# Interface mutations in a helical minibinder against MntR

The binder covered a surface of the bacterial transcriptional regulator MntR formed by two helices, a pair of short strands and the adjoining loops. Lysine and arginine side chains lay among exposed nonpolar groups on this surface. All structures and binding outcomes described here were predicted by computation, and none was measured.

Target sequence: MENNHVKLSQSLEDYLEMVHMLRLANGIARVKDIAAALSVKMPSVAKAILELKKLGLVTQEPYSGVELTEEGRKAAADVLNRHILLKGFLIRLGVSEAIADKDACCMEHILSAETLSTIEDFMKKGNEGVVAKKANALKAKKGK

Starting binder sequence: QTLTEELVDRIEDMAAWFLTQGYQFVEEHLGGDAEERLVELAFAYSDAVWEEAERLLREDREAREAAQ

Predicted starting complex, target first:
């Protein structure tokens, strides 16, 4: 059964992530900066903020920028973590960084929790094998 | 940051907040045809606010430079 986590559209996830990144970078996420970063106009941002407010993920006051709620922070971190996992997976498969980043952006919104968990487990096992191979290679060099 | 830059930031934040309240009101009380008309007005309003904000910042910068 899906937990209490609210499912977000692709565009709402992009807005939520941008709020998070701007707050980390600047201490504040102003609507004008969100609009510039996503190459959209202020009315589009305002509508997205309304939807995120209805979901309990952000707050906004008439005299300040956009702030994440605790649930908003969790949701934004989940989007970022999916991106990082998927980009790393594609790079491991031999995809270039630029293409992996682009494809990860698309994939992070459509994959099921089962698929993401399986990829995560695969990446952990691969990392363990890489460490073991490096250790063996170092022992072979010392034998010289 | 100058006082003028601070005031412009506040005006832009208030304008953004006001648009979100307008979308909420139309969504709750009026309906989809009114929402589409509000979107058109919102773009015109946003453009006007941002043009005026740019003008104020430019005039303030020019006035400060002329006083040097």
């Amino acid at each position: 059964m899906e937990n209490n986590h609210v499912k977000l559209s692709q565009s709402l996830e992009d807005y939520l992530e941008m709020v998070h990144m701007l707050r980390l970078a600047n201490g504040i996420a102003r609507v004008k900066d969100i609009a510039a970063a996503l190459s959209v106009k202020m009315p589009s941002v305002a509508k997205a903020i309304l939807e995120l407010k209805k979901l309990g993920l952000v707050t906004q006051e008439p005299y300040s920028g956009v702030e994440l709620t605790e649930e908003g922070r969790k949701a934004a971190a989940d989007v970022l973590n999916r991106h990082i996992l998927l980009k790393g997976f594609l790079i491991r498969l031999g995809v270039s960084e630029a293409i992996a980043d682009k494809d990860a952006c698309c994939m992070e919104h459509i994959l099921s929790a089962e698929t993401l968990s399986t990829i995560e487990d695969f990446m952990k096992k691969g990392n363990e094998g890489v460490v073991a191979k490096k250790a063996n290679a170092l022992k072979a060099k010392k034998g010289k | 940051q100058t006082l003028t830059e601070e005031l412009v930031d506040r005006i832009e934040d208030m304008a953004a907040w006001f648009l979100t309240q307008g979308y909420q009101f139309v969504e709750e009380h009026l309906g989809g045809d009114a929402e589409e008309r509000l979107v058109e007005l919102a773009f015109a309003y946003s453009d006007a606010v941002w043009e005026e904000a740019e003008r104020l910042l430019r005039e303030d910068r020019e006035a400060r430079e002329a006083a040097q």

The 68-residue binder initially laid its first helix across MntR from Arg30 to Lys54, while its second helix met MntR around Lys41, Met42 and Pro43. Each design was compared with the parent sequence, meaning the best design up to that point.

## p.Glu12Trp

The first-helix mutation p.Glu12Trp was predicted to be helpful. A salt bridge to MntR Lys32 gave way to packing against MntR Met42, and binder Asp13 gained hydrogen bonds to the target backbone at Val31 and Gly65. These gains apparently outweighed the lost charge pair, and the design became the parent sequence.

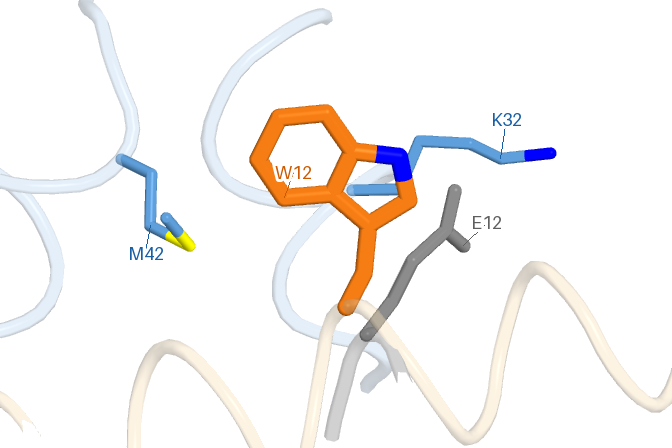
The p.Glu12Trp site, with the old side chain in gray, the new one in orange, and MntR Lys32 and Met42 in blue. Only one of the repeated predictions is pictured each time, with dashes for its possible hydrogen bonds; the discussion ignores those that don't recur across predictions.

## p.Arg10Phe + p.Glu27Asp

Combining p.Arg10Phe + p.Glu27Asp in the first helix put the design far behind in the prediction. Phe10 still lay against MntR Tyr63, and Asp27 kept the salt bridge to MntR Lys54. However, binder Asp13 lost its packing with target Arg30 and Tyr63 and its hydrogen bond to target Val31. The helix may have shifted, though neither mutation could be blamed alone.

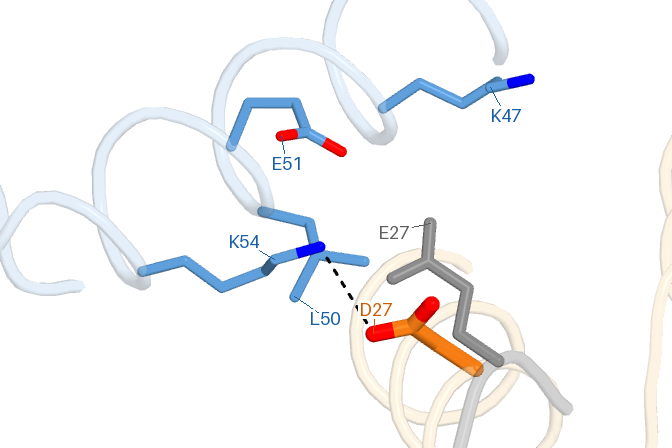
The p.Glu27Asp mutation beside MntR Lys47, Leu50, Glu51 and Lys54.

## p.Gln24Phe

With p.Gln24Phe, the design was much less likely to bind, by the model. Both side chains rested on MntR Leu50 from the first helix, so the contacts did not explain the penalty.

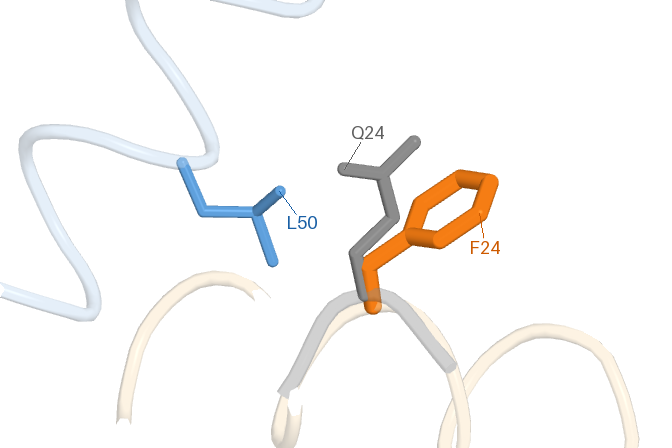
The p.Gln24Phe mutation beside MntR Leu50.

## p.Glu27Leu

The mutation p.Glu27Leu was expected to reduce affinity sharply. Binder Glu27 had paired with MntR Lys54, despite lying near the like charge of MntR Glu51. Leucine could not form that salt bridge, which may have mattered, but the model found no reliable binding arrangement to examine.

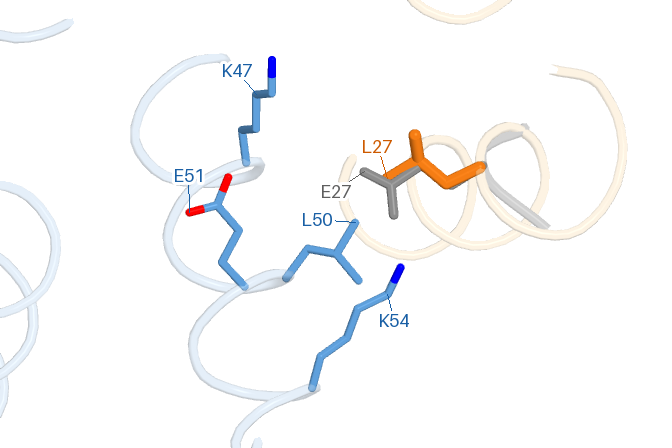
The p.Glu27Leu site with MntR Lys47, Leu50, Glu51 and Lys54.

## p.Glu6Tyr + p.Glu27Arg

The pair p.Glu6Tyr + p.Glu27Arg was predicted to be very harmful. In the parent sequence, these first-helix glutamates formed salt bridges with MntR Arg30 and Lys54, respectively. The variant could not be placed with confidence. Removing two acids and adding a positive charge plausibly suited this basic surface poorly.

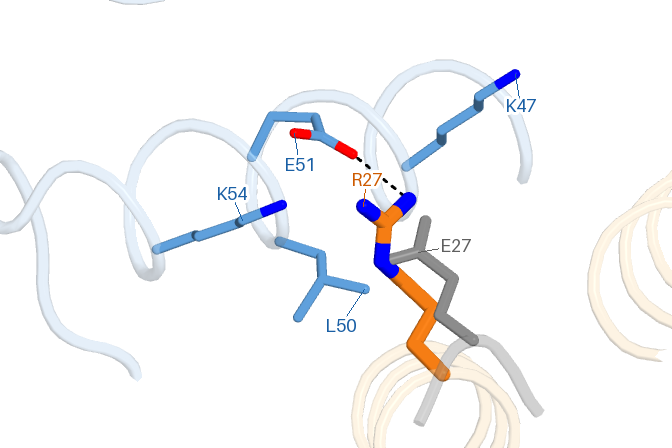
The p.Glu27Arg site with MntR Lys47, Leu50, Glu51 and Lys54.

## p.Asp13Met + p.Leu19Arg

The design carrying p.Asp13Met + p.Leu19Arg came out far behind in the prediction and had no dependable modelled complex. In the first helix, Asp13 had paired with MntR Arg30 and hydrogen-bonded to the target backbone, while Leu19 had covered MntR Met42, Pro43 and Ala46. Methionine could not reproduce that polar network, and arginine brought charge to a nonpolar patch, so either might have been responsible.

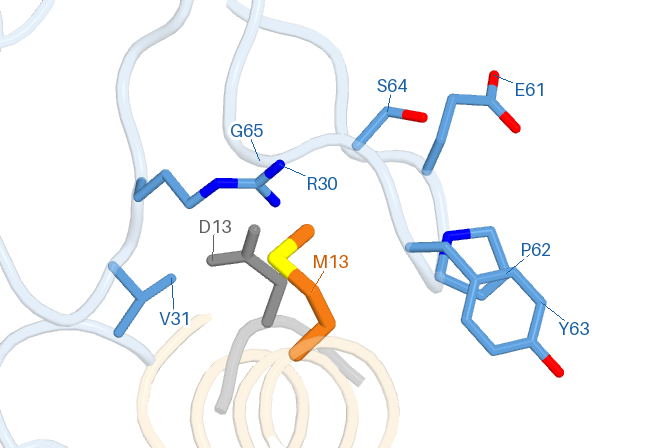
The p.Asp13Met mutation, with the variant overlaid on the earlier design's pose, near MntR Arg30, Val31 and Glu61 to Gly65.

## p.Asp9Asn

By the model, p.Asp9Asn made the design less likely to bind. Asparagine preserved this first-helix position's contact with MntR Arg30 but lost the packing and salt bridge with MntR Lys32. Because the two side chains are similar in size, charge was the likely cause.

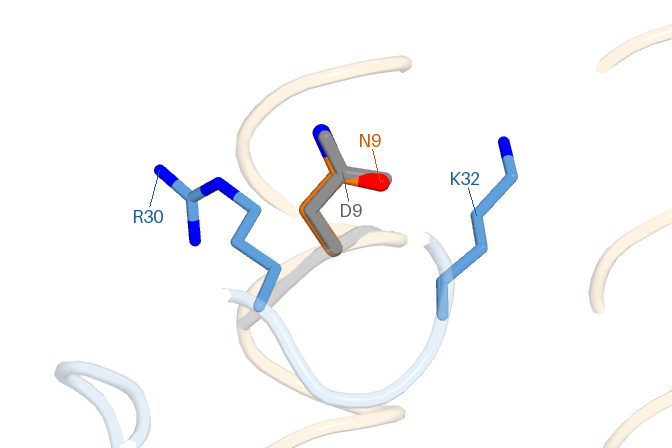
The p.Asp9Asn mutation beside MntR Arg30 and Lys32.

## p.Trp12Gln

The mutation p.Trp12Gln was expected to enhance affinity. Trp12 had lain on MntR Met42, whereas Gln12 only grazed MntR Lys32. Trp50, on the binder's second helix, now packed against both target residues, although binder Ala15 and Tyr23 lost interactions. The two tryptophans may have been competing for one patch. This design became the parent sequence.

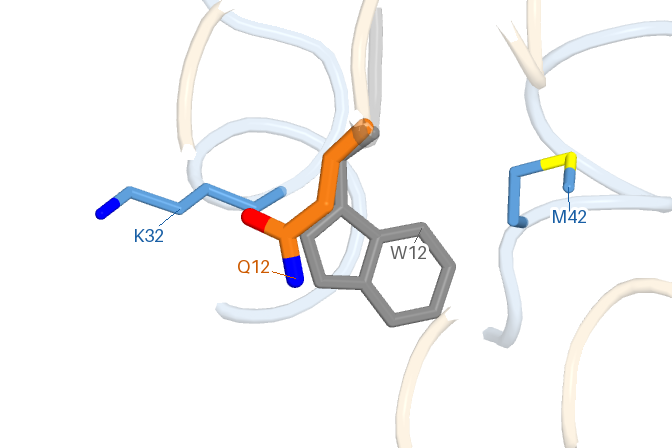
The p.Trp12Gln site with MntR Lys32 and Met42.

## p.Trp50Glu

In this background, p.Trp50Glu was predicted to be harmful. Glu50 scarcely reached MntR Lys41 and gave up the tryptophan's packing on MntR Lys32 and Met42. Binder Asp13 also lost its hydrogen bonds to the target backbone, and binder Ala16 left Met42. With glutamine at position 12, the patch probably lacked a large side chain to cover it.

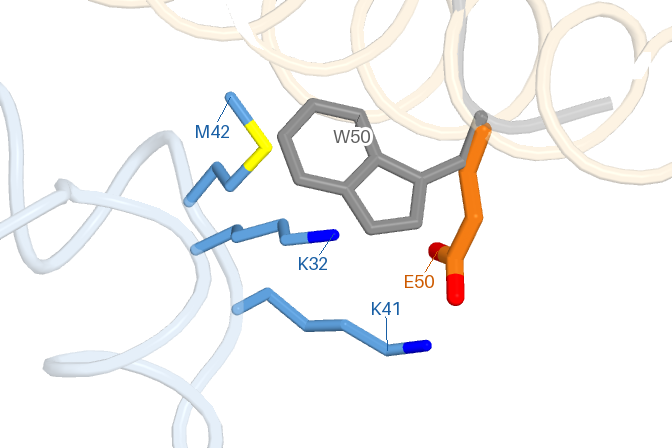
The p.Trp50Glu site with MntR Lys32, Lys41 and Met42.

## p.Glu35Tyr

The second-helix mutation p.Glu35Tyr fell far behind the parent sequence in the prediction. Glutamate had only brushed MntR Lys47, whereas tyrosine packed against it, and binder Glu36 gained a salt bridge to the same lysine. These apparent gains left the result unexplained.

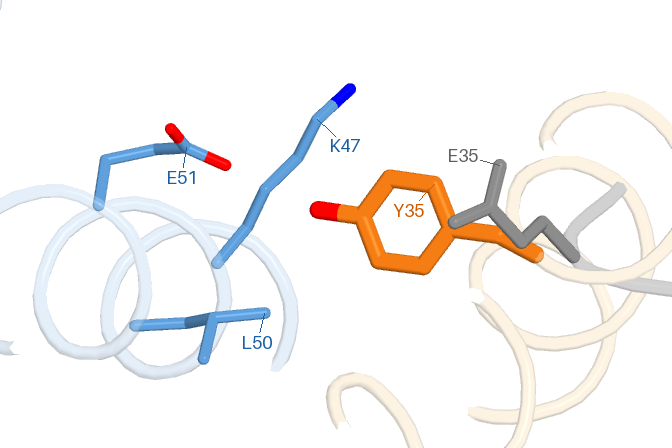
The p.Glu35Tyr mutation beside MntR Lys47, Leu50 and Glu51.

## p.Gln12Trp + p.Trp50Glu

Together, p.Gln12Trp + p.Trp50Glu came out ahead in the prediction. In place of glutamine's marginal contact, Trp12 spread across MntR Val31, Lys32, Ala35 and Met42. Position 50 left that patch, and its glutamate formed a salt bridge with MntR Lys41. Binder Val8 and Ala15 gained packing, and binder Arg10 hydrogen-bonded to the backbone of MntR Tyr63, although binder Asp9 lost its salt bridges.

Glu50 had been unfavorable alongside Gln12, and Trp12 had trailed Gln12 alongside Trp50, so the positions appeared to be coupled. The patch seemed best served by a single tryptophan. Both mutations were carried into the parent sequence.

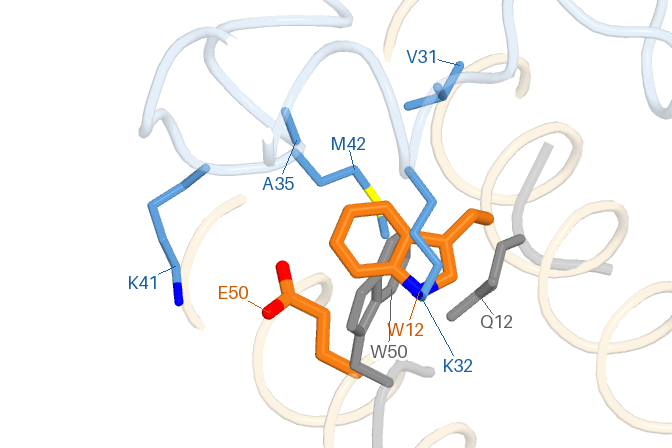
The p.Gln12Trp + p.Trp50Glu sites with MntR Val31, Lys32, Ala35, Lys41 and Met42.

## p.Trp12Gln + p.Met14Glu

A large reduction in affinity was expected from p.Trp12Gln + p.Met14Glu. Of the tryptophan's partners, Gln12 retained only MntR Lys32. Nearby on the first helix, Glu14 hydrogen-bonded to MntR Tyr63 but lost methionine's packing and backbone hydrogen bond with MntR Pro62. Recreating the unfavorable combination of binder Gln12 and Glu50 probably contributed, and Glu14 may have added to the cost.

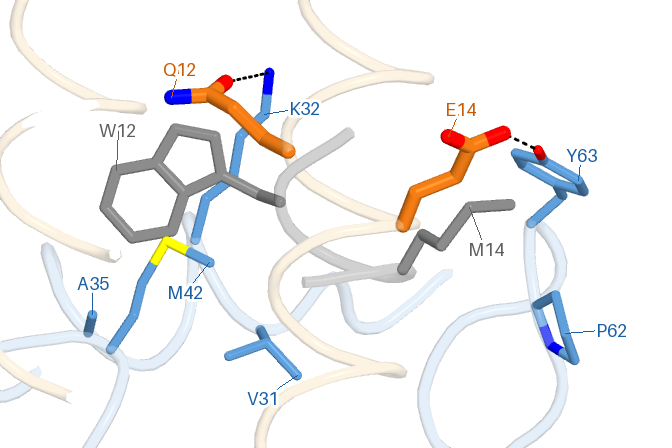
The p.Trp12Gln + p.Met14Glu sites with MntR Val31, Lys32, Ala35, Met42, Pro62 and Tyr63.

## p.Trp12Ile + p.Leu19Ile

The model rated p.Trp12Ile + p.Leu19Ile as less likely to bind. Ile12 reached MntR Lys32 and Met42 but no longer Val31 or Ala35, and Ile19 kept MntR Pro43 and Ala46 while losing Met42. The hydrogen bonds from binder Asp13 to the target backbone also disappeared. Size and shape seemed to matter beyond hydrophobicity, although the two mutations were not separated.

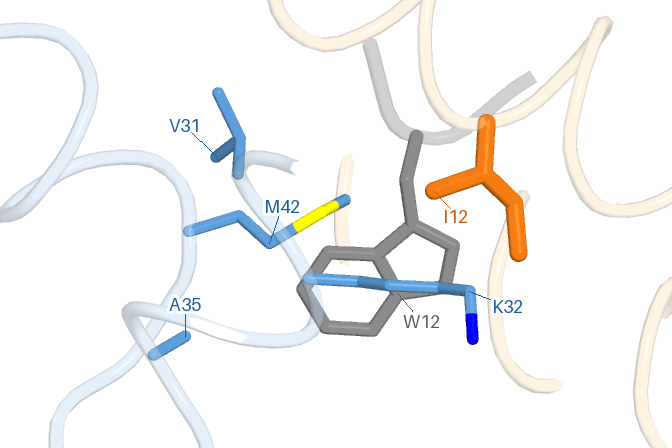
The p.Trp12Ile mutation beside MntR Val31, Lys32, Ala35 and Met42.

## p.Tyr23Val

The first-helix mutation p.Tyr23Val was predicted to be severely harmful. Tyrosine had hydrogen-bonded to the backbone of MntR Pro43 and lain against MntR Ala46 and Lys47. The variant had no reliable placement, presumably because valine lacked both the reach and the hydroxyl group.

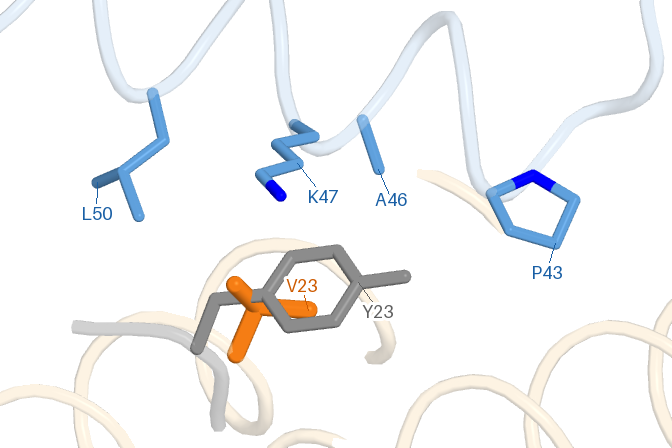
The p.Tyr23Val site with MntR Pro43, Ala46, Lys47 and Leu50.

## p.Glu27Asn

Introducing p.Glu27Asn was expected to reduce affinity. The salt bridge was replaced by glancing contacts with MntR Leu50, Glu51 and Lys54, and binder Val8 and Trp12 lost some packing. Taken with the other replacements at position 27, this suggested that glutamate's charge, and perhaps its length, suited the site.

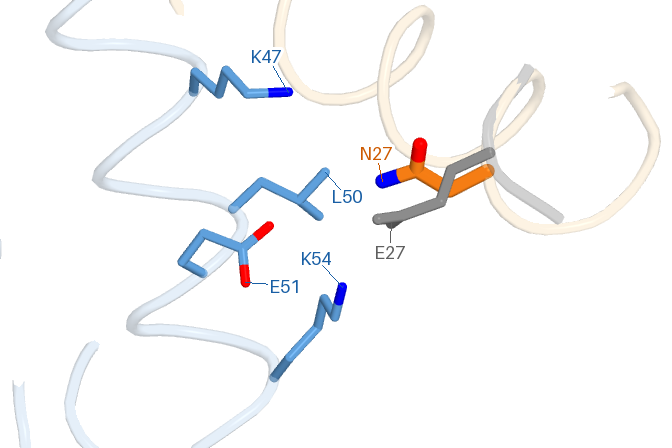
The p.Glu27Asn mutation beside MntR Lys47, Leu50, Glu51 and Lys54.

## p.Met14Gln

The mutation p.Met14Gln was predicted to be harmless, finishing about level with the parent sequence, which was retained. Glutamine stayed against MntR Tyr63 but lost the interactions with MntR Pro62, while binder Trp17 gained contact with MntR Glu61. Contact between position 14 and the proline therefore seemed dispensable or replaceable.

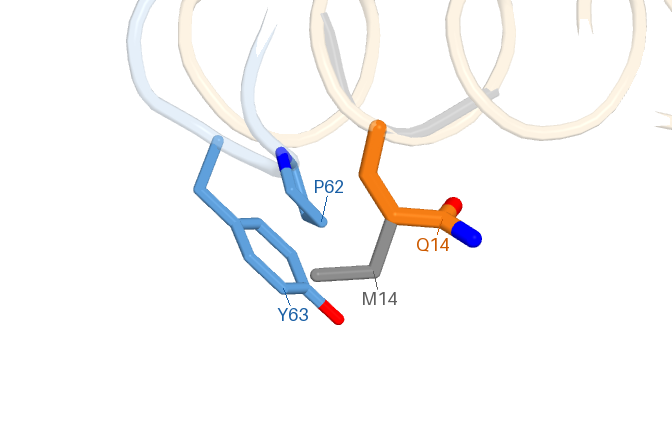
The p.Met14Gln site with MntR Pro62 and Tyr63.

## p.Glu6Trp + p.Tyr23Val

With p.Glu6Trp + p.Tyr23Val, binding was far less likely, by the model, and no trustworthy complex emerged. Binder Glu6 had made only slight contact with MntR Arg30. Removing binder Tyr23 had already been very costly alone and could have accounted for the result, leaving the effect of Trp6 unknown.

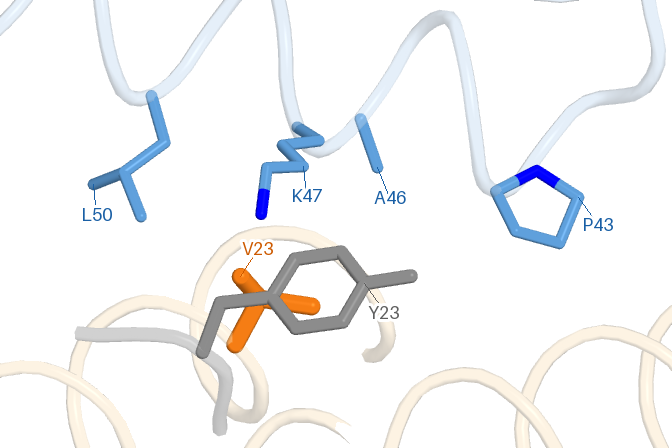
The p.Tyr23Val mutation of this pair, beside MntR Pro43, Ala46, Lys47 and Leu50.

## p.Glu12Trp + p.Trp50Glu and the preferences of MntR

The best design overall differed from the start by p.Glu12Trp + p.Trp50Glu. It came out far ahead of the starting binder in the prediction, with a confidently modelled interface.

Final binder sequence: QTLTEELVDRIWDMAAWFLTQGYQFVEEHLGGDAEERLVELAFAYSDAVEEEAERLLREDREAREAAQ

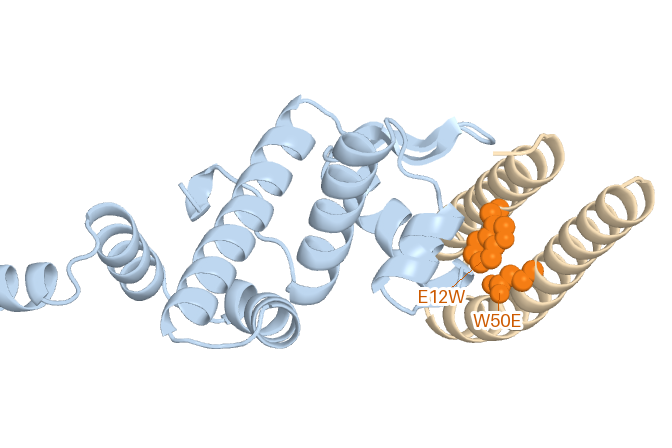
The final complex, with MntR in pale blue, the binder in pale orange, and the side chains from p.Glu12Trp + p.Trp50Glu as orange spheres.

The predictions favored one large aromatic side chain over MntR Val31, Lys32, Ala35 and Met42, best supplied by binder Trp12 while binder Glu50 paired with target Lys41. They also favored keeping binder Tyr23 against MntR Pro43, Ala46 and Lys47, and acidic side chains at binder positions 9 and 27, near basic target residues. Binder Asp13 provided a polar anchor and Leu19 a nonpolar one, although neither was mutated alone. Position 14 tolerated glutamine.

The predictions argued against placing tryptophan at both positions 12 and 50 or at neither, replacing Glu27, shortening Tyr23, and introducing phenylalanine at position 24 or tyrosine at position 35.